Designing a minibinder against a universal stress protein

How does a small protein grip a surface where greasy side chains lie among charged ones? This site on a universal stress protein from Alphaproteobacteria mixes leucine, isoleucine, valine and proline with carboxylates and arginines, across loops and helices. Covering hydrocarbon is favorable, but taking water away from a charge is costly unless a partner replaces it. All structures and binding outcomes described here are computed predictions, with no assay behind them.

The target sequence: MYNKIVVAVDISHGELGQMLLEKAAQLLDEGGEVRLLHVLDEVPSYIAAELPQDLSTRRNAEARVELNALAQASPVPAKVEVRSGAASGQILQCAEDMEADLIMIASHRPGLSDYFIGSTAARVVRHAQCSVLISR

The starting binder, 85 residues long: GEVSEDNVKKVVIEFDEEKGTYTARITFKDGEVVEIEVPRPNPDEYTHDQQMFKIIYMIKEKLKAKGFAGVMKKVAEAVYEAMKQ

Here is the predicted structure of the unmutated complex.
Amino acid sequence: MYNKIVVAVDISHGELGQMLLEKAAQLLDEGGEVRLLHVLDEVPSYIAAELPQDLSTRRNAEARVELNALAQASPVPAKVEVRSGAASGQILQCAEDMEADLIMIASHRPGLSDYFIGSTAARVVRHAQCSVLISR
Amino acid sequence: GEVSEDNVKKVVIEFDEEKGTYTARITFKDGEVVEIEVPRPNPDEYTHDQQMFKIIYMIKEKLKAKGFAGVMKKVAEAVYEAMKQ
Repeated sequence: MYNKIVVAVDISHGELGQMLLEKAAQLLDEGGEVRLLHVLDEVPSYIAAELPQDLSTRRNAEARVELNALAQASPVPAKVEVRSGAASGQILQCAEDMEADLIMIASHRPGLSDYFIGSTAARVVRHAQCSVLISR
Repeated sequence: GEVSEDNVKKVVIEFDEEKGTYTARITFKDGEVVEIEVPRPNPDEYTHDQQMFKIIYMIKEKLKAKGFAGVMKKVAEAVYEAMKQ
């Protein structure tokens, strides 16, 4: 059983986020905490001038809406968080900040080419100071 | 004629699952239509956000080559809306 779980989700695949929250409910100690995290990639400098000025604010707000919808459907209470930056680094930092004892990630691409672990998941496993659950 | 965002009537972004491509169709108020097709970035290499940014960049480069770079804010807006599901 775990006391503090980071559930890192890709909001473009909310069904995987729901699956991870259901697993978290099976693994969470009574009175434990879940942090439902999405990491927005930073806008590359080579296209920043082409984008609407308010895009970063809108991306953050819309990510929060999607995370809140997942949290509302969650079998356990989950606090939502949106961070910006490199996905693996921000997942690791979030886990450190809350002293998580488990990080949960989906390895998204089922199929023949998808038996390797994605680069975000691989980097999290390599550097995590706590248990990591990778769901396929 | 002059190429500016004020002359754009609409921008439609569509994904063709069979071809693996995105098409940007830009309709101007005078009836001119510009169509740009770009491949979907490899999802094994790029996150959803990174794919979106690369699509915007590839469309920008093709529009620039045709003299239509001035419409990129409307195009970027349309790509963002199309990809957020």

From the binder's first helix, Phe53 lies across target residues Asp41 to Pro44 and Ile47, while Asp49 pairs with target Arg59 and Lys60 with target Glu50. Its second helix runs past target Leu51 and Leu55 toward Arg58 and Glu62. Each variant is made from, and compared with, the best design so far, which I call the parent sequence.

Asp16Asn is predicted to be a neutral change. This position on the binder's first strand has no lasting contact with the target as either acid or amide, so there is no pairing to lose. The swap is not kept.

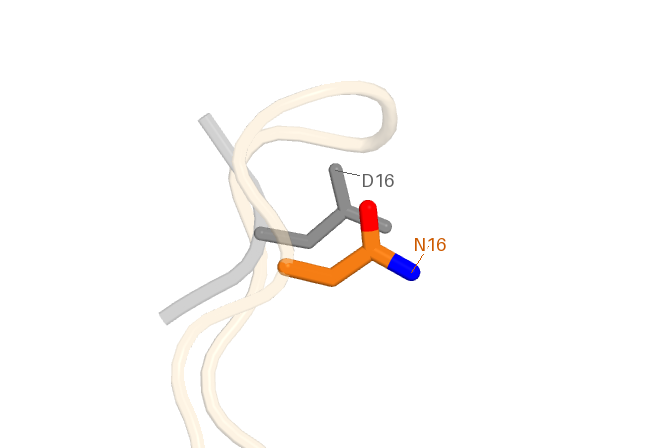
Asp16Asn, with the old side chain gray and the new one orange; target residues, blue in close-ups, are too distant to appear here. Dashes in these pictures mark polar contacts in a single prediction; the text goes by what most predictions agree on, which may be fewer bonds.

Predicted binding by the Asp44Glu variant resembles that of the parent sequence, which stays in place. The binder's loop aspartate grazes target Arg109 and Phe116, and glutamate grazes Arg109 and Pro110. An extra methylene does not turn proximity to the arginine into a salt bridge.

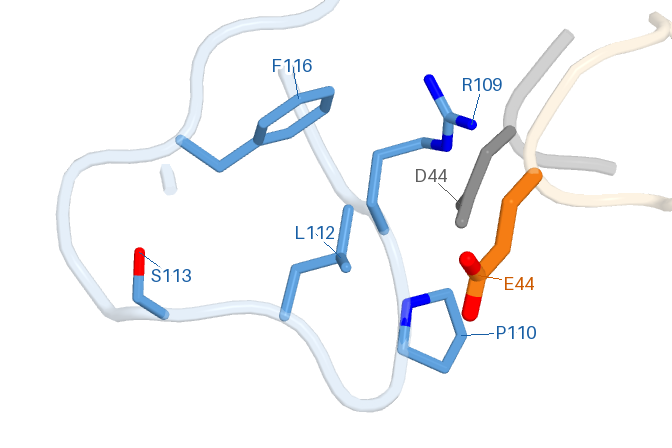
Asp44Glu beside target Arg109, Pro110 and Phe116.

If Tyr57Glu + Tyr80Phe + Lys84Gln is introduced, binding is expected to weaken. On the first helix, Glu57 still meets target Tyr46 but no longer covers Ile47. On the second, Phe80 stays against target Leu55, Arg58 and Arg59 but lacks the hydroxyl that bonded to Glu62, and Gln84 gives up the salt bridge to that same glutamate. Any of these losses could matter, and the variant is dropped.

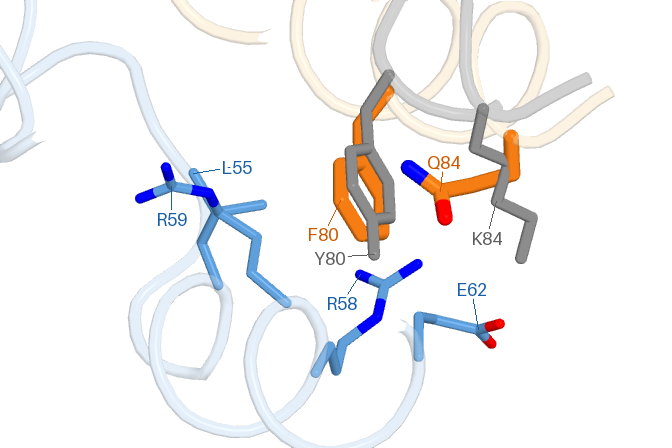
Tyr80Phe and Lys84Gln with target Leu55, Arg58, Arg59 and Glu62.

Gln50Ser + Tyr57Phe + Tyr80Arg seems to diminish modelled affinity. Binder position 50, on the first helix, only brushes target Asp41 either way, and Phe57 preserves the tyrosine's packing. Arg80 pairs with target Glu62, but stops packing against Arg58 and Arg59 and brings its positive charge near Arg58. The salt bridge from binder Lys60 to target Glu50 also goes. I suspect Arg80, though it is not tested alone. The parent sequence stands.

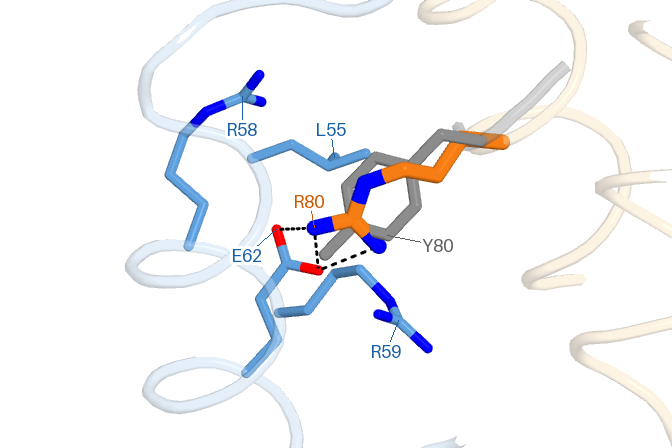
Tyr80Arg among target Leu55, Arg58, Arg59 and Glu62.

Within the binder, Asp16Asn + Phe68Lys + Val79Ile does not appreciably alter computed affinity. These positions, on a strand, a loop and the second helix, make no persistent target contact before or after, which probably explains the indifference. The variant is not adopted.

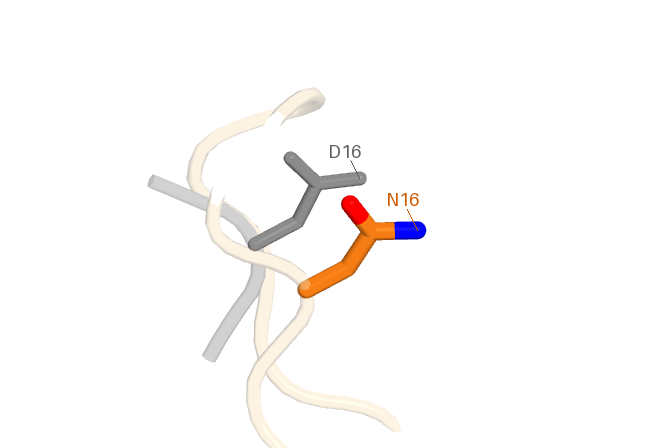
Asp16Asn, with no target residue near enough to draw.

Met52Arg + Lys73Arg + Lys84Leu is predicted to be a far worse binder and is discarded. On the first helix, Arg52 replaces a glancing contact with target Arg59 by a salt bridge to Glu62, while Leu84 surrenders its own bridge to that glutamate. On the second helix, Lys73 bonded to the backbone of target Ala49 and lay against Leu51, whereas the bulkier arginine hardly reaches Ala49 and Glu50. Binder Asp49 and Phe53 also lose contacts around target Asp41. One new ion pair apparently cannot repay such widespread disruption.

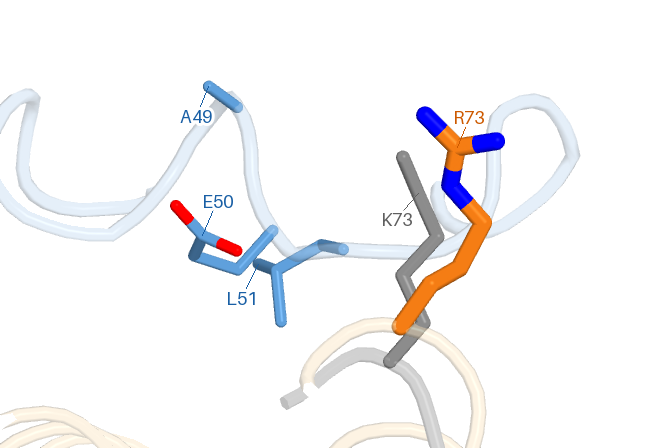
Lys73Arg beside target Ala49, Glu50 and Leu51.

Modelled binding by the Gln50Gly variant is much like that of the parent sequence. Both residues only skim target Asp41, so the side chain seems dispensable. Binder Phe53 loses its packing against target Asp41 and Glu42 without evident cost, suggesting that this edge of its footprint matters little. Gln50 stays.

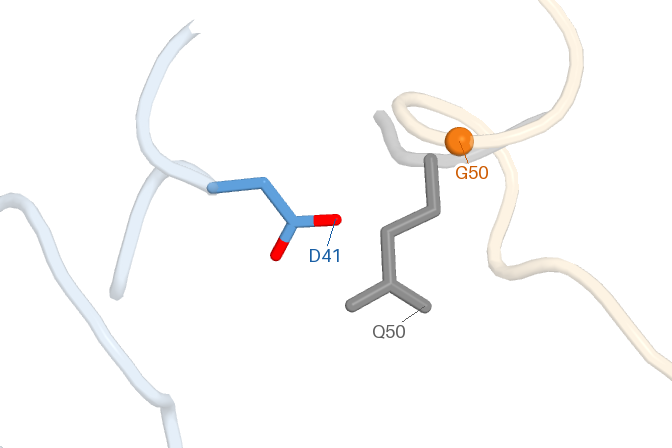
Gln50Gly next to target Asp41.

If Asp44Gln is introduced, binding is expected to stay about the same. The loop exchanges faint contacts with target Arg109 and Phe116 for packing against Leu112. That new contact brings no clear benefit, and the swap is left behind.

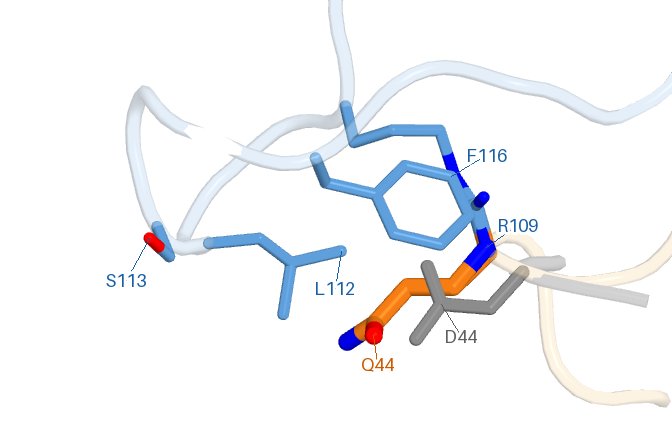
Asp44Gln with target Arg109, Leu112, Ser113 and Phe116.

Ile56Val + Glu77Gln + Glu81Thr appears to lower predicted affinity. Val56, on the first helix, still reaches target Leu51. On the second helix, however, both glutamates formed salt bridges with target Arg58; now Gln77 offers only a hydrogen bond and Thr81 no lasting contact. Removing both countercharges is a plausible cause, although binder Lys73 also slips off target Leu51. The variant is set aside.

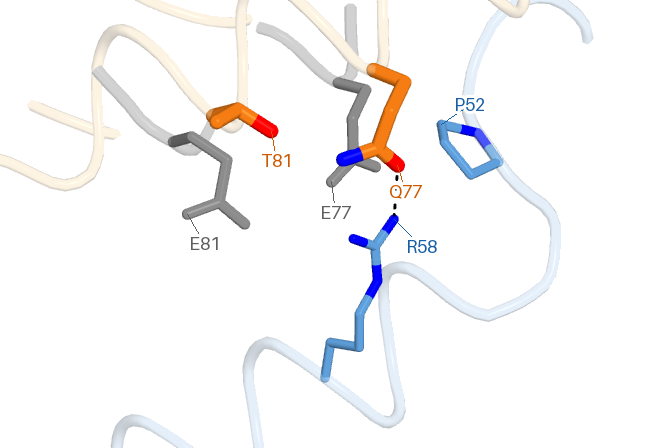
Glu77Gln and Glu81Thr with target Pro52 and Arg58.

The His48Leu + Phe53Val + Glu77Asp change sharply decreases the binder's computed affinity and is rejected. No reliable placement on the target emerges, so I can describe only what is replaced. On the first helix, His48 grazed target Ser12 and Phe53 spanned five target loop residues, while binder Glu77 paired with target Arg58. Valine could hardly cover what the ring did, but the three effects cannot be separated.

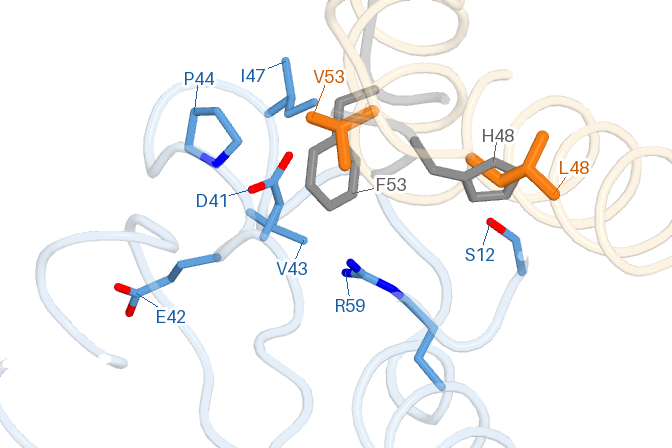
Phe53Val and His48Leu with target Ser12, Asp41 to Pro44, Ile47 and Arg59.

Met52Phe is predicted to give a better binder. Methionine only brushed target Arg59, whereas phenylalanine settles against target Leu51 and Leu55. This swap stands alone, so it earns the credit, presumably because a broad, rigid ring buries the leucines that the flexible methionine missed. This variant becomes the parent sequence.

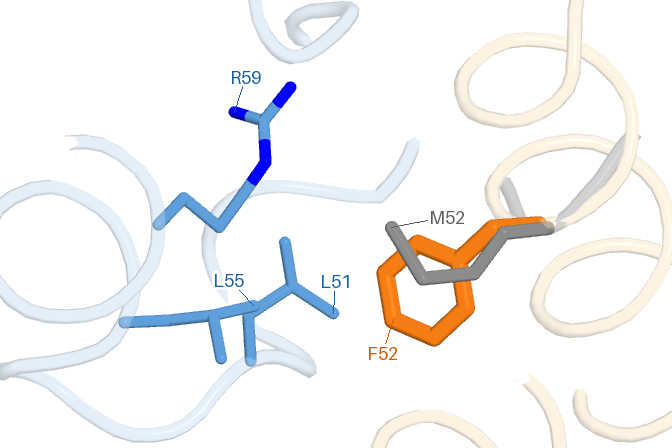
Met52Phe with target Leu51, Leu55 and Arg59.

Predicted binding by the Ile56Val + Phe68Lys + Glu81Gln variant surpasses that of the new parent sequence, and all three swaps are carried forward. Val56 keeps contact with target Ile47 but releases Leu51, binder position 68 remains out of contact, and Gln81 loses both the bridge to target Arg58 and the like-charge encounter with Glu62. The contacts do not clearly explain the gain. Relief of repulsion may help, and unlike the earlier Val56 variant, this binder has Phe52 and retains Glu77 as a partner for target Arg58.

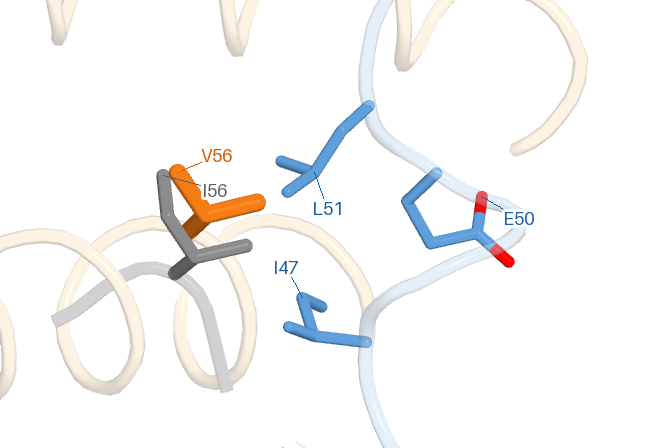
Ile56Val beside target Ile47, Glu50 and Leu51.

If Asp44Asn is now introduced, binding is expected to remain about level. Asparagine rests against target Leu112, where aspartate only skimmed Pro110, Gly111 and Leu112. As with glutamine, touching that leucine seems to buy little, and Asp44 stays.

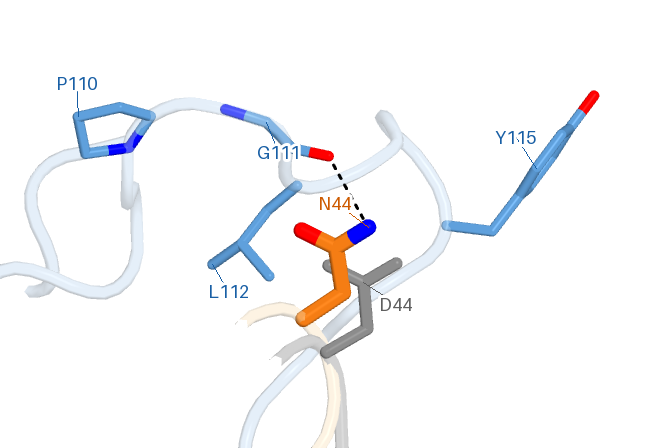
Asp44Asn with target Pro110, Gly111, Leu112 and Tyr115.

Ile55Leu + Tyr57Leu + Ala76Ser seems to leave modelled affinity intact. Position 55 on the binder's first helix makes no regular contact either way. Leu57 covers target Tyr46 and Ile47 as tyrosine did, suggesting that hydrophobic bulk can serve without a ring. On the second helix, Ser76 trades packing against target Leu51 for a hydrogen bond to the Glu50 backbone. The parent sequence is unchanged.

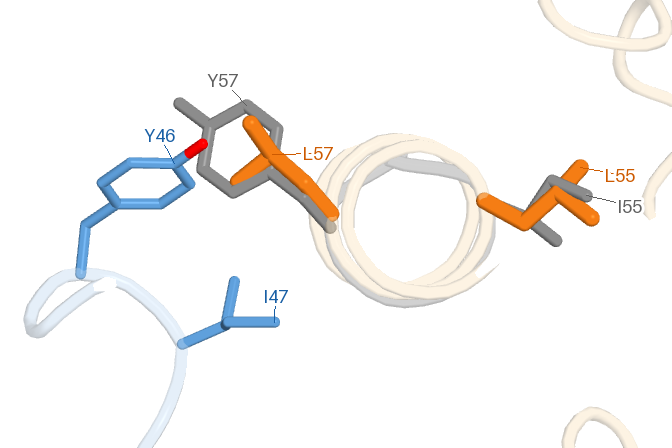
Tyr57Leu and Ile55Leu with target Tyr46 and Ile47.

Within the binder, Lys60Asn + Met72Ile + Ala76Met greatly decreases predicted affinity. Asn60 reduces the salt bridge with target Glu50 to a hydrogen bond. On the second helix, Ile72 adds target Ile47 and Leu51 to its Glu50 contact, and Met76 moves from target Leu51 to Pro52 and Leu55. Meanwhile binder Phe52 loses both of its leucines. My reading is that the new side chains crowd out the ring, so the added contacts come at a high price. None of these swaps is kept.

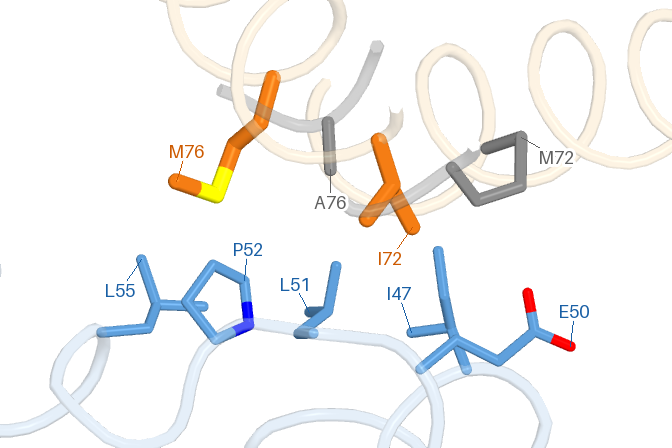
Ala76Met and Met72Ile with target Ile47, Glu50, Leu51, Pro52 and Leu55.

Glu45Met + Tyr46Val + Tyr80Asp is predicted to be a worse binder and is not retained. In the binder's loop, position 45 shifts its faint contact from target Phe116 to Ser113, and Val46 loses the tyrosine's packing against target Phe116. Asp80 gains a salt bridge to target Arg59 but gives up the ring's packing and the hydrogen bond to Glu62. The ion pair seems a poor exchange for two aromatic side chains.

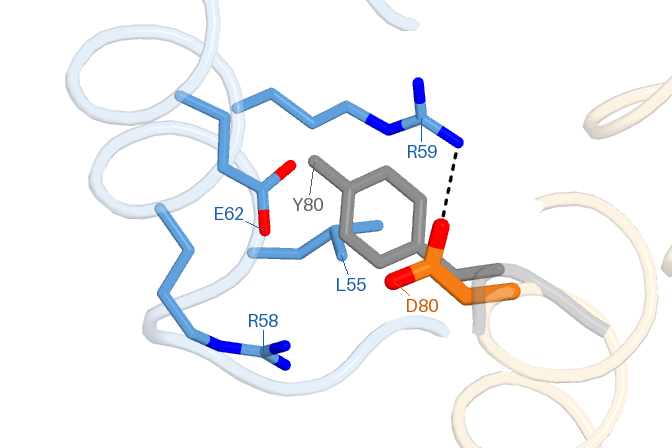
Tyr80Asp with target Leu55, Arg58, Arg59 and Glu62.

The best design overall carries Met52Phe + Ile56Val + Phe68Lys + Glu81Gln. It is predicted to bind far better than the starting binder, and its interface is modelled with confidence.

Its sequence: GEVSEDNVKKVVIEFDEEKGTYTARITFKDGEVVEIEVPRPNPDEYTHDQQFFKIVYMIKEKLKAKGKAGVMKKVAEAVYQAMKQ

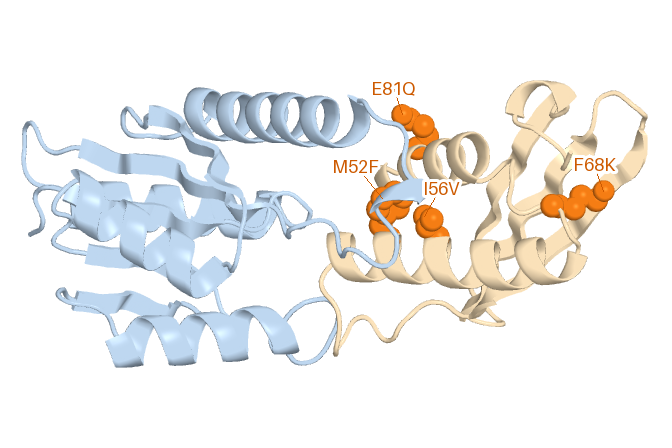
The whole final complex, with the target pale blue, the binder pale orange and the side chains that differ from the start as orange spheres.

For this target, the predictions favor an aromatic center on the binder's first helix: Phe52 over target Leu51 and Leu55, and Phe53 over target Glu42 to Pro44 and Ile47. Around it they favor a modest aliphatic side chain at binder position 56, a hydrophobic one at 57 and a small one at 76. Tyrosine seems suited to position 80, where it both packs and bonds to target Glu62; every variant replacing it fares worse, although always alongside other swaps.

At the rim, the predictions favor partners for the polar groups: binder Thr47 and Asp49 at target Asp41, Asp49 also at target Arg59, Lys60 at target Glu50, Lys73 at the target's Ala49 backbone, Glu77 at target Arg58 and Lys84 at target Glu62. Binder position 81 can be neutral, and the swaps tried at 16, 44 and 50 change little. With the caution that the evidence comes from combined swaps, the predictions argue against shrinking Phe53, crowding Phe52, replacing interface tyrosines with charged residues, or leaving target Arg58 or Glu62 without a countercharge.